# Mutating a nanobody against a MazEF toxin

The target is the mRNA-degrading endonuclease toxin of a MazEF toxin-antitoxin module from Streptosporangiaceae.

Target sequence: MSPGDVWIVKHPVYGSEQVVLLSGALYNRQARVVFAAPVRTLVDSQGYSVPLSRGGYAAIDSMRMLAREDLIEQAGRLEEMDVTQIKIVLSVIFDLDID

Starting nanobody, numbered sequentially: QVQLVESGGGPVEAGGSLRLSCAASGRISKNIVLAWFRQAPGKEREFLSVLYWRNGINSIADSVKGRFTMSRDPAKITVYLQMNGLKPEDTAVYYCAAKDLSGLPGLFGEKDYDDWGQGTQVTVSS

Backbone model:
């Protein structure tokens, strides 16, 4: 499980939803929870959403923790450029820089 | 608000290399994103690469991956496009573009960027 992997996951209200994983592969290997952003068809003009090459938007500022058992099946993987854009948005949200 | 100046274009033989530079000045946000595009005659502008200045995260479009690389000079707001193995189909005007991530996301379309340089011509001969 790596950042950019797309999964169908359990949702407590709506049954299932599509998410993109955000947390790193080394973290995911050992963690009980993973971090993911919902994939949506509508963009919030005030939010931090990434348009995806495969369609829809990853709502990065609506990320949440998911238990591993809530991951139902992998539905694909994002293109590397979509992953790059997600990493940039995460850097802004968390105020991450090298310097 | 951000002034962008490209340089390093010119004629080059097929198989050759060029390094383009883009110097940014003016009102520079720490959240500035810089990109390279190109436009061949009669075609739309094509996205090539993007770099987030603050931490150097960058990506290259699949069409030129393995031949082109993007980098920065940390001492000044300057980005580079290293172009290797040039082909006649790489002939185009190359543009530097910039945006501030305080706005809406979107990094791969020409409409996503607010500031543009004048462009530098690259001509690859057979």
């Amino acid at each position: 499980m790596s950042p950019g992997d797309v999964w169908i996951v359990k949702h407590p209200v709506y049954g299932s939803e599509q998410v993109v994983l955000l947390s790193g592969a080394l973290y995911n290997r050992q963690a009980r929870v993973v971090f993911a952003a919902p994939v949506r068809t509508l963009v919030d003009s005030q939010g931090y959403s990434v348009p995806l090459s495969r369609g829809g938007y990853a709502a990065i500022d609506s990320m949440r923790m998911l238990a591993r058992e809530d991951l139902i099946e992998q539905a694909g993987r994002l293109e590397e450029m979509d992953v790059t854009q997600i990493k940039i948005v995460l850097s802004v949200i968390f105020d991450l820089d090298i310097d | 608000q951000v002034q962008l100046v490209e340089s390093g274009g010119g004629p080059v033989e097929a198989g050759g290399s060029l390094r383009l530079s883009c110097a940014a000045s003016g009102r520079i946000s720490k959240n500035i994103v810089l990109a390279w595009f190109r436009q061949a005659p009669g075609k739309e502008r094509e996205f090539l690469s993007v770099l987030y200045w603050r931490n150097g995260i960058n990506s290259i479009a699949d069409s030129v991956k393995g031949r082109f690389t993007m980098s920065r000079d940390p001492a000044k707001i300057t980005v580079y496009l290293q172009m290797n193995g040039l082909k006649p189909e790489d002939t185009a005007v190359y543009y530097c573009a910039a945006k501030d991530l305080s706005g809406l996301p979107g990094l791969f379309g020409e409409k996503d960027y607010d500031d543009w340089g004048q462009g530098t011509q690259v001509t690859v001969s057979s």

All structures and binding outcomes here are computed rather than measured.

## The target's acidic tail and neighboring helix

The binder's CDR1 Lys30 forms a salt bridge with target Asp95. What is the net effect of K30H on binding?

Essentially none is predicted, so the starting sequence remains the working design. Histidine only grazes Asp95, suggesting that this bridge contributes little.

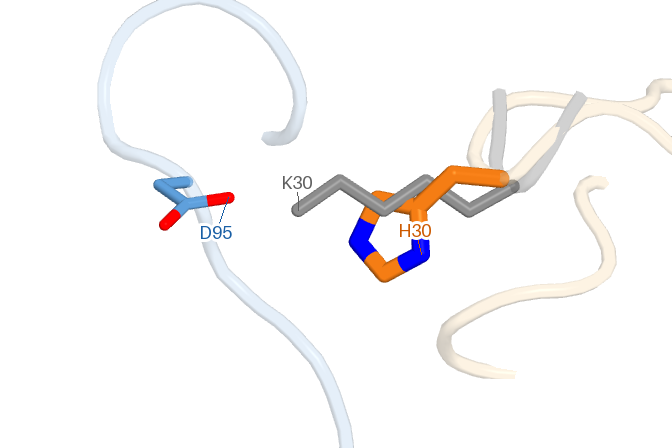
K30H beside target Asp95, with the old side chain gray, the new one orange and the target blue. Throughout, dashed lines are the polar contacts of just the one model drawn; the text follows the consensus of the predictions, so the two can differ.

The binder's CDR3 Pro105 brushes target Ser49 and Gln85. Will P105S let the binder engage more strongly?

No, it is predicted to bind about as strongly, and proline stays. Serine gains a backbone hydrogen bond with Gln85, perhaps offset by lost rigidity.

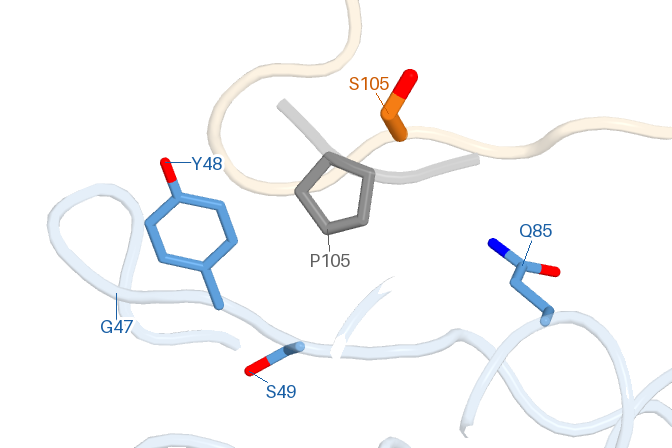
P105S with target Gly47, Tyr48, Ser49 and Gln85.

In CDR2, binder Arg54 pairs with target Asp95 and Asp97, Asn55 hydrogen-bonds to target Ser91, and Ile57 meets target Lys87 and Ile88. CDR3 Leu101 rests against target Ile88 and Val92. What outcome is expected from R54I, N55R, I57G and L101N together?

Probably diminished binding, and the candidate is dropped. No reliable pose emerges. Losing charge pairing and nonpolar contact could explain this, but no single mutation can be blamed.

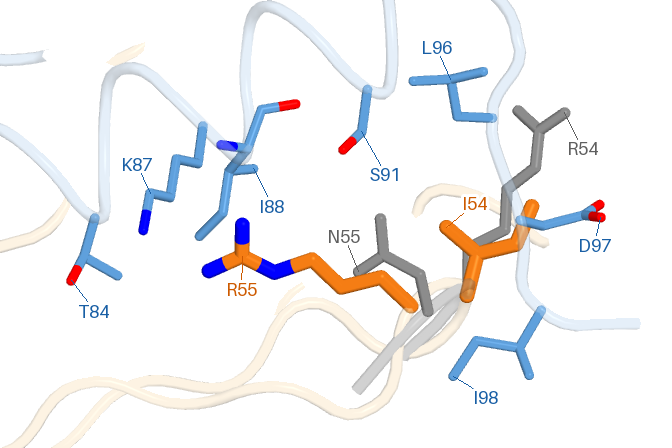
N55R and R54I, overlaid on the earlier design's pose, near target Ser91, Leu96, Asp97 and Ile98.

## CDR3 along the target's loop and helix

Binder Leu104 has no steady target contact. What happens to affinity with L104F?

Predicted affinity holds steady, so leucine stays. The ring reaches target Val43 and Pro51, and binder Pro105 meets target Val89, but these added contacts bring no evident benefit.

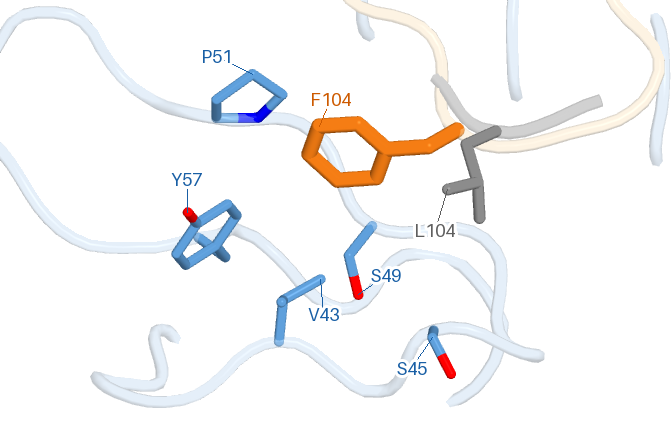
L104F with target Val43, Ser45, Ser49, Pro51 and Tyr57.

Binder Leu101 lies against target Ile88 and Val92. What is the net effect of L101Y?

A net gain in predicted binding, and L101Y enters the working design. Tyrosine keeps those contacts and adds target Val89, probably covering the helix's hydrophobic face more fully.

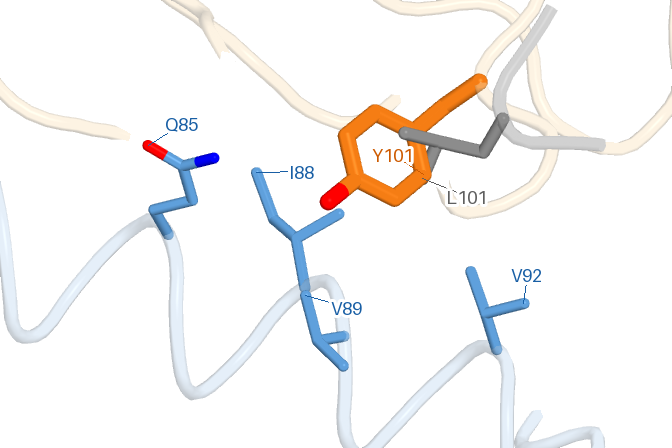
L101Y with target Gln85, Ile88, Val89 and Val92.

## CDR2 and its surroundings

Binder Arg54 bridges to target Asp95 and Asp97, Asn55 bonds to target Ser91, and Pro105 skims the target around Pro51. Will R54Y, N55M and P105I strengthen engagement?

No, predicted binding is far weaker, and the candidate is discarded. It has no dependable pose. Removing the positive charge facing the acidic tail is a plausible cause, though it is not tested alone.

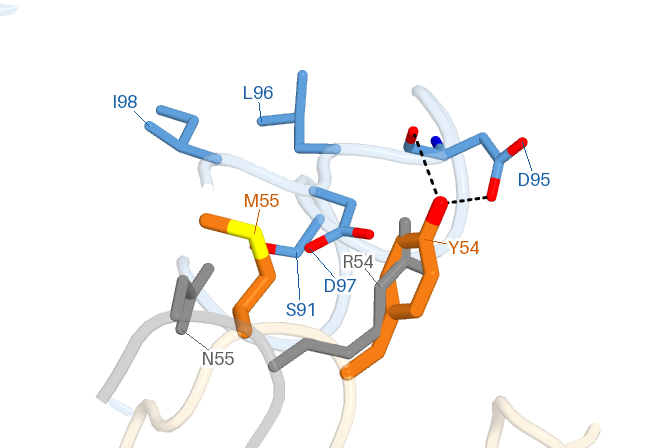
R54Y and N55M with target Ser91 and Asp95 through Ile98.

Binder Lys30 pairs with target Asp95, while Tyr52 covers target Ile88, Ser91 and Val92. Binder Ser59 and Leu107 touch target Thr84 and Gln85, respectively. What is expected from K30R, Y52W, S59Q and L107S?

Probably greatly diminished binding, so none is kept. The binder cannot be placed with confidence. Larger side chains at 52 and 59 may crowd the helix, while serine at 107 may give up useful packing.

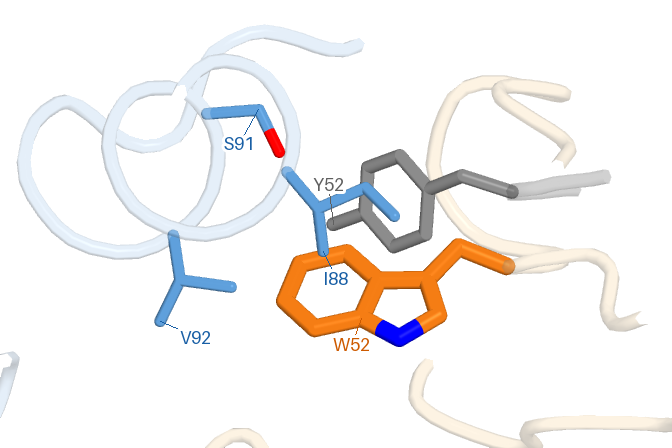
Y52W with target Ile88, Ser91 and Val92.

## The target's loop around Gly47

With Tyr101 in place, binder Leu104 grazes target Gly47. What happens to affinity when L104F is introduced here?

Modelled affinity holds steady, and the mutation is left out. Phenylalanine touches target Ser45, apparently too small a contact to matter.

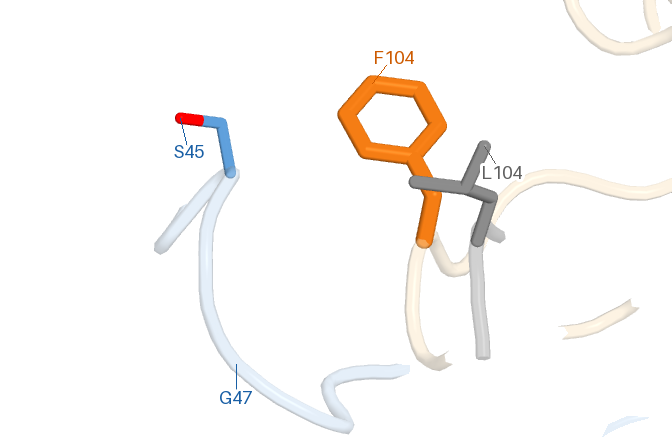
L104F with target Ser45 and Gly47.

What is the net effect of L104Y, which replaces that same leucine beside target Gly47?

No net effect is predicted, so leucine remains. The new tyrosine finds no steady partner. Binder Tyr101 gains a hydrogen bond to target Gln85 but loses target Val92, possibly an even trade.

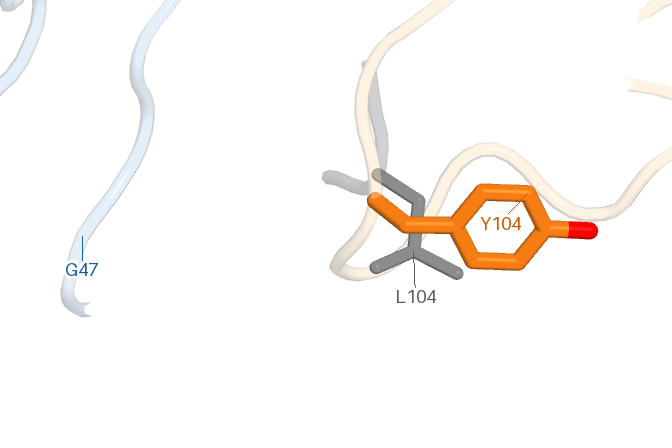
L104Y with target Gly47.

## The helix face and the loop beside it

Binder Tyr52 sits against target Ile88, Ser91 and Val92. Will Y52L let the binder engage more strongly?

Yes, more strongly by prediction, and Y52L is carried forward. Leucine retains only Ile88, so the contacts do not explain the gain. A smaller nonpolar side chain may fit more comfortably.

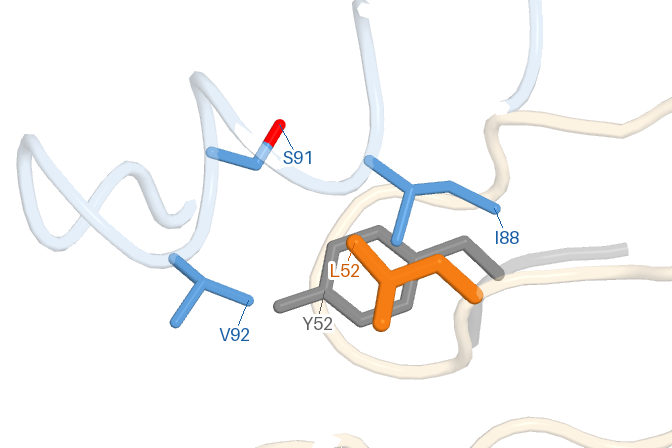
Y52L with target Ile88, Ser91 and Val92.

In this working design, binder Leu104 lacks a steady partner. What is the expected outcome of L104F now?

Probably unchanged binding, and it is not adopted. The ring only brushes target Gly47 and presumably buries little surface.

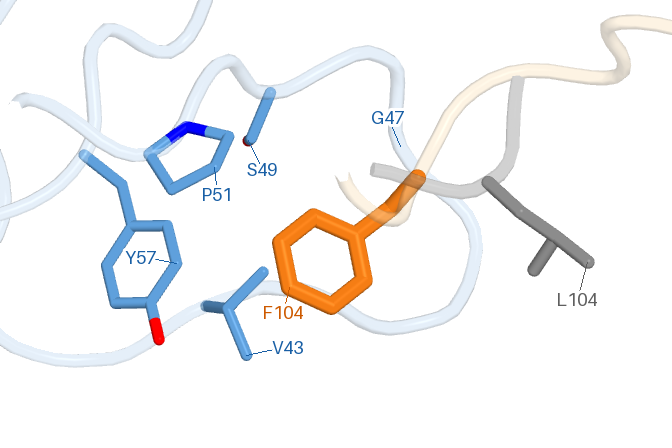
L104F with target Val43, Gly47, Ser49, Pro51 and Tyr57.

Binder Trp53 and Leu104 make no lasting contact, Ser102 skims target Tyr48, and Pro105 leans on target Pro51. What happens to affinity with W53H, S102R, L104F and P105S?

Predicted affinity rises, and all four are kept. Binder His53 and Arg102 gain no contacts. Phe104 settles against target Val43, Ser45, Ser49, Pro51 and Tyr57, with a hydrogen bond between its backbone and that of target Gly47. Binder Ser105 makes a backbone hydrogen bond with target Gln85.

Neither L104F nor P105S helps alone in earlier designs. Removing proline may let the loop seat the ring, although the other two mutations could also contribute.

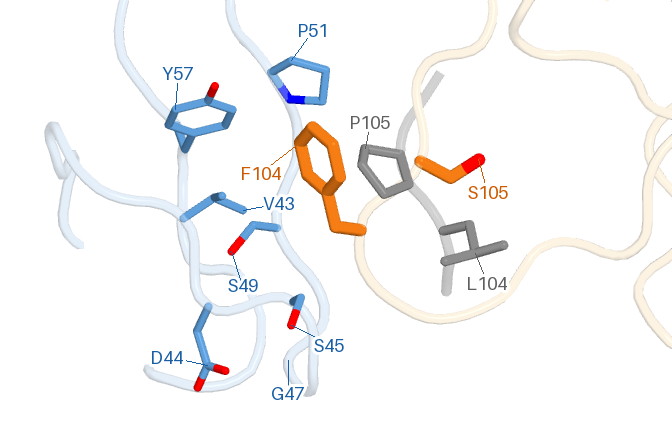
L104F and P105S with target Val43, Ser45, Gly47, Ser49, Pro51 and Tyr57.

## The helix from Met81 onward

Binder Leu107 touches target Gln85, Phe108 rests on target Met81, and Gly109 has no steady contact. What is the net effect of L107I, F108Y and G109S?

A computed net gain, and all three join the working design. Ile107 keeps Gln85, Tyr108 keeps Met81 and adds a hydrogen bond to its backbone, and Ser109 remains unengaged. The new bond is a plausible reason, but no candidate isolates it.

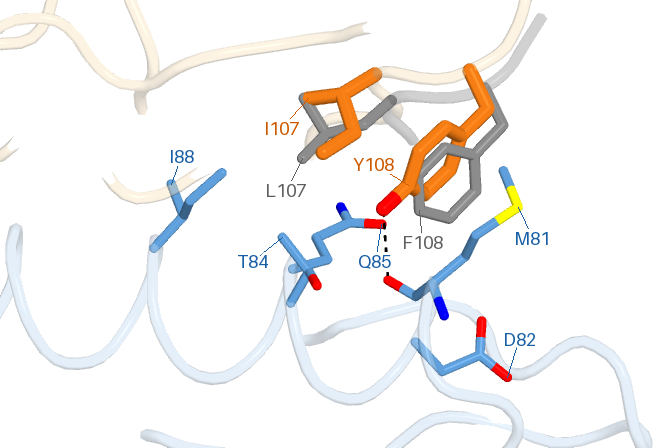
F108Y and L107I with target Met81, Asp82, Thr84, Gln85 and Ile88.

Binder Leu52 meets target Ile88, and Tyr101 engages target Gln85, Ile88 and Val89. Binder Gly103 brushes target Gly47 and Tyr48, while Tyr108 holds target Met81. Will L52K, Y101N, G103P and Y108H strengthen engagement?

No, far weaker binding is predicted, and the working design stands. No trustworthy pose is found. Charged or polar replacements probably suit the hydrophobic helix face poorly, and proline may distort CDR3.

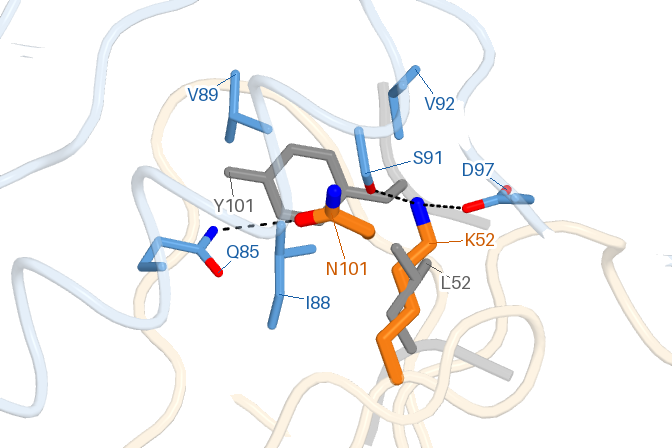
Y101N and L52K with target Gln85, Ile88, Val89 and Val92.

## The flanks of the helix

Binder Leu52 touches target Ile88, Asn55 bonds to target Ser91, and Phe104 covers the target's patch around Val43 and Pro51. What happens to affinity with L52Y, N55L and F104M?

Computed affinity holds steady, so none is retained. Tyr52 regains target Ser91 and Val92, and Met104 covers much the same patch as phenylalanine. Leu55 loses the Ser91 bond but reaches target Leu96, while binder Arg54 loses its bond to target Asp95's backbone. Gains and losses may cancel.

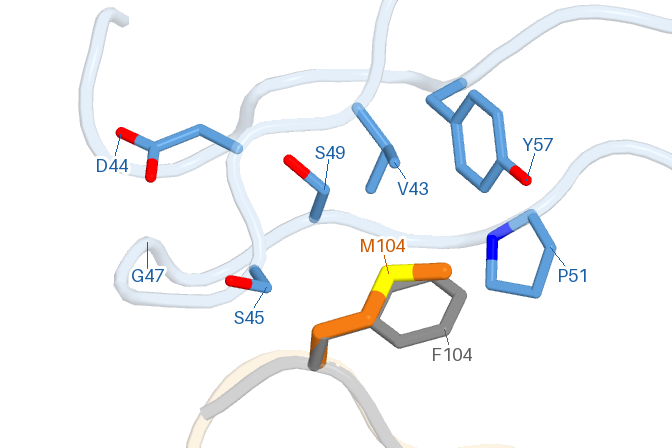
F104M with target Val43, Ser45, Gly47, Ser49, Pro51 and Tyr57.

Binder Gly106 lightly touches target Gln85. What is the expected outcome of G106E?

Probably improved binding, and G106E is kept. Glutamate only grazes target Pro51, while binder Phe104 regains target Ser45. These small changes do not clearly explain the result, though replacing glycine may steady the loop.

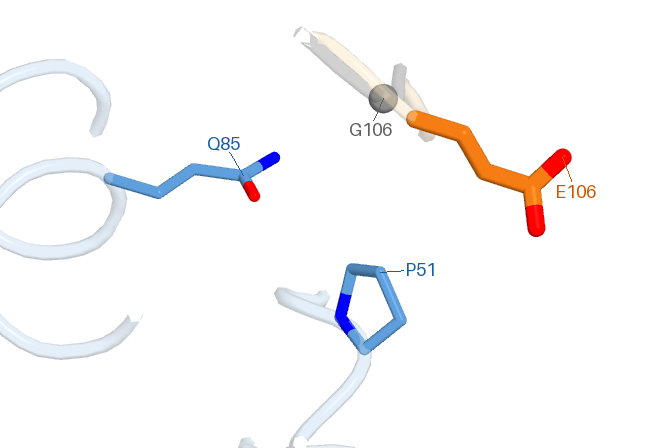
G106E with target Pro51 and Gln85.

Binder Asn55 bonds to target Ser91 and touches target Asp97 and Ile98, while binder Ser105 and Ile107 engage target Gln85. What is the net effect of N55S, S105N and I107V?

A large net loss in predicted binding, so the candidate is dropped. Ser55 keeps only Ile98 and Val107 scarcely reaches Gln85, although Asn105 preserves the backbone bond. Binder Ile57 also loses target Ile88, and Tyr101 loses target Tyr48 and its Gln85 hydrogen bond. The shorter side chains may loosen the wider interface.

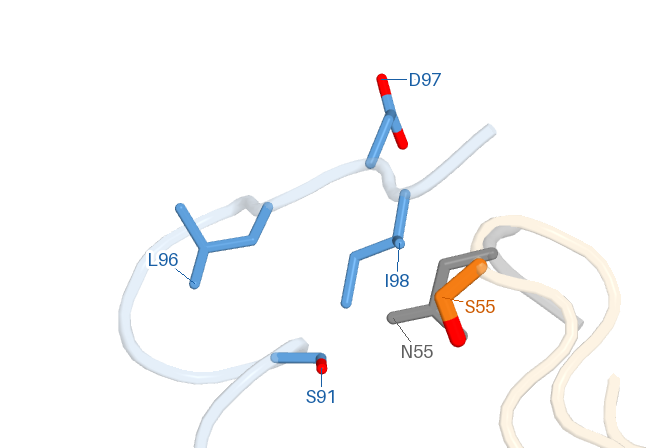
N55S with target Ser91, Leu96, Asp97 and Ile98.

## The whole interface

The best design carries Y52L, W53H, L101Y, S102R, L104F, P105S, G106E, L107I, F108Y and G109S, and is predicted to bind far better than the start.

Final sequence: QVQLVESGGGPVEAGGSLRLSCAASGRISKNIVLAWFRQAPGKEREFLSVLLHRNGINSIADSVKGRFTMSRDPAKITVYLQMNGLKPEDTAVYYCAAKDYRGFSEIYSEKDYDDWGQGTQVTVSS

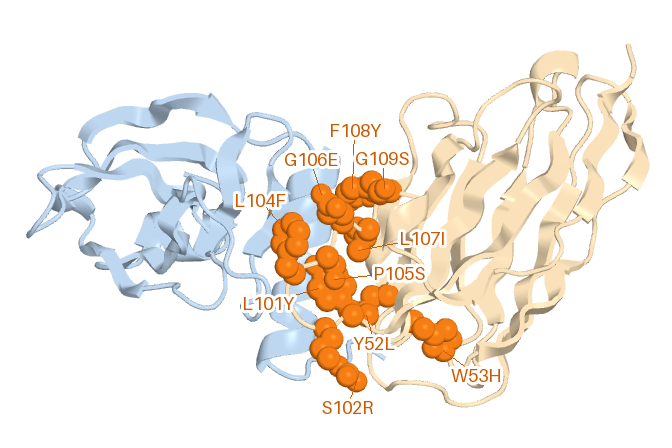
The final complex, with the target pale blue, the binder pale orange and side chains that differ from the start as orange spheres.

Against the target's helix, the predictions favor hydrophobic coverage with hydrogen bonds at its edges. Binder Tyr101 and Leu52, both on target Ile88, have support from single mutations. Binder Ile107 and Tyr108, beside target Gln85 and Met81, are favored as part of a group.

At the acidic tail, the favored designs retain binder Arg54 opposite target Asp95 and Asp97, and Asn55 opposite target Ser91, although leucine at 55 is tolerated in one combination. The binder's Lys30 salt bridge appears dispensable.

For the target's patch around Val43 and Pro51, the predictions favor phenylalanine, or perhaps methionine, at binder position 104, in a loop that also carries Ser105 and Glu106. A ring at 104 alone brings no predicted gain.

The predictions disfavor combinations that remove binder Arg54, put a small polar residue at 101, place tryptophan or lysine at 52, or shorten 55 and 107. Each warning comes from grouped mutations, so the individual costs remain uncertain.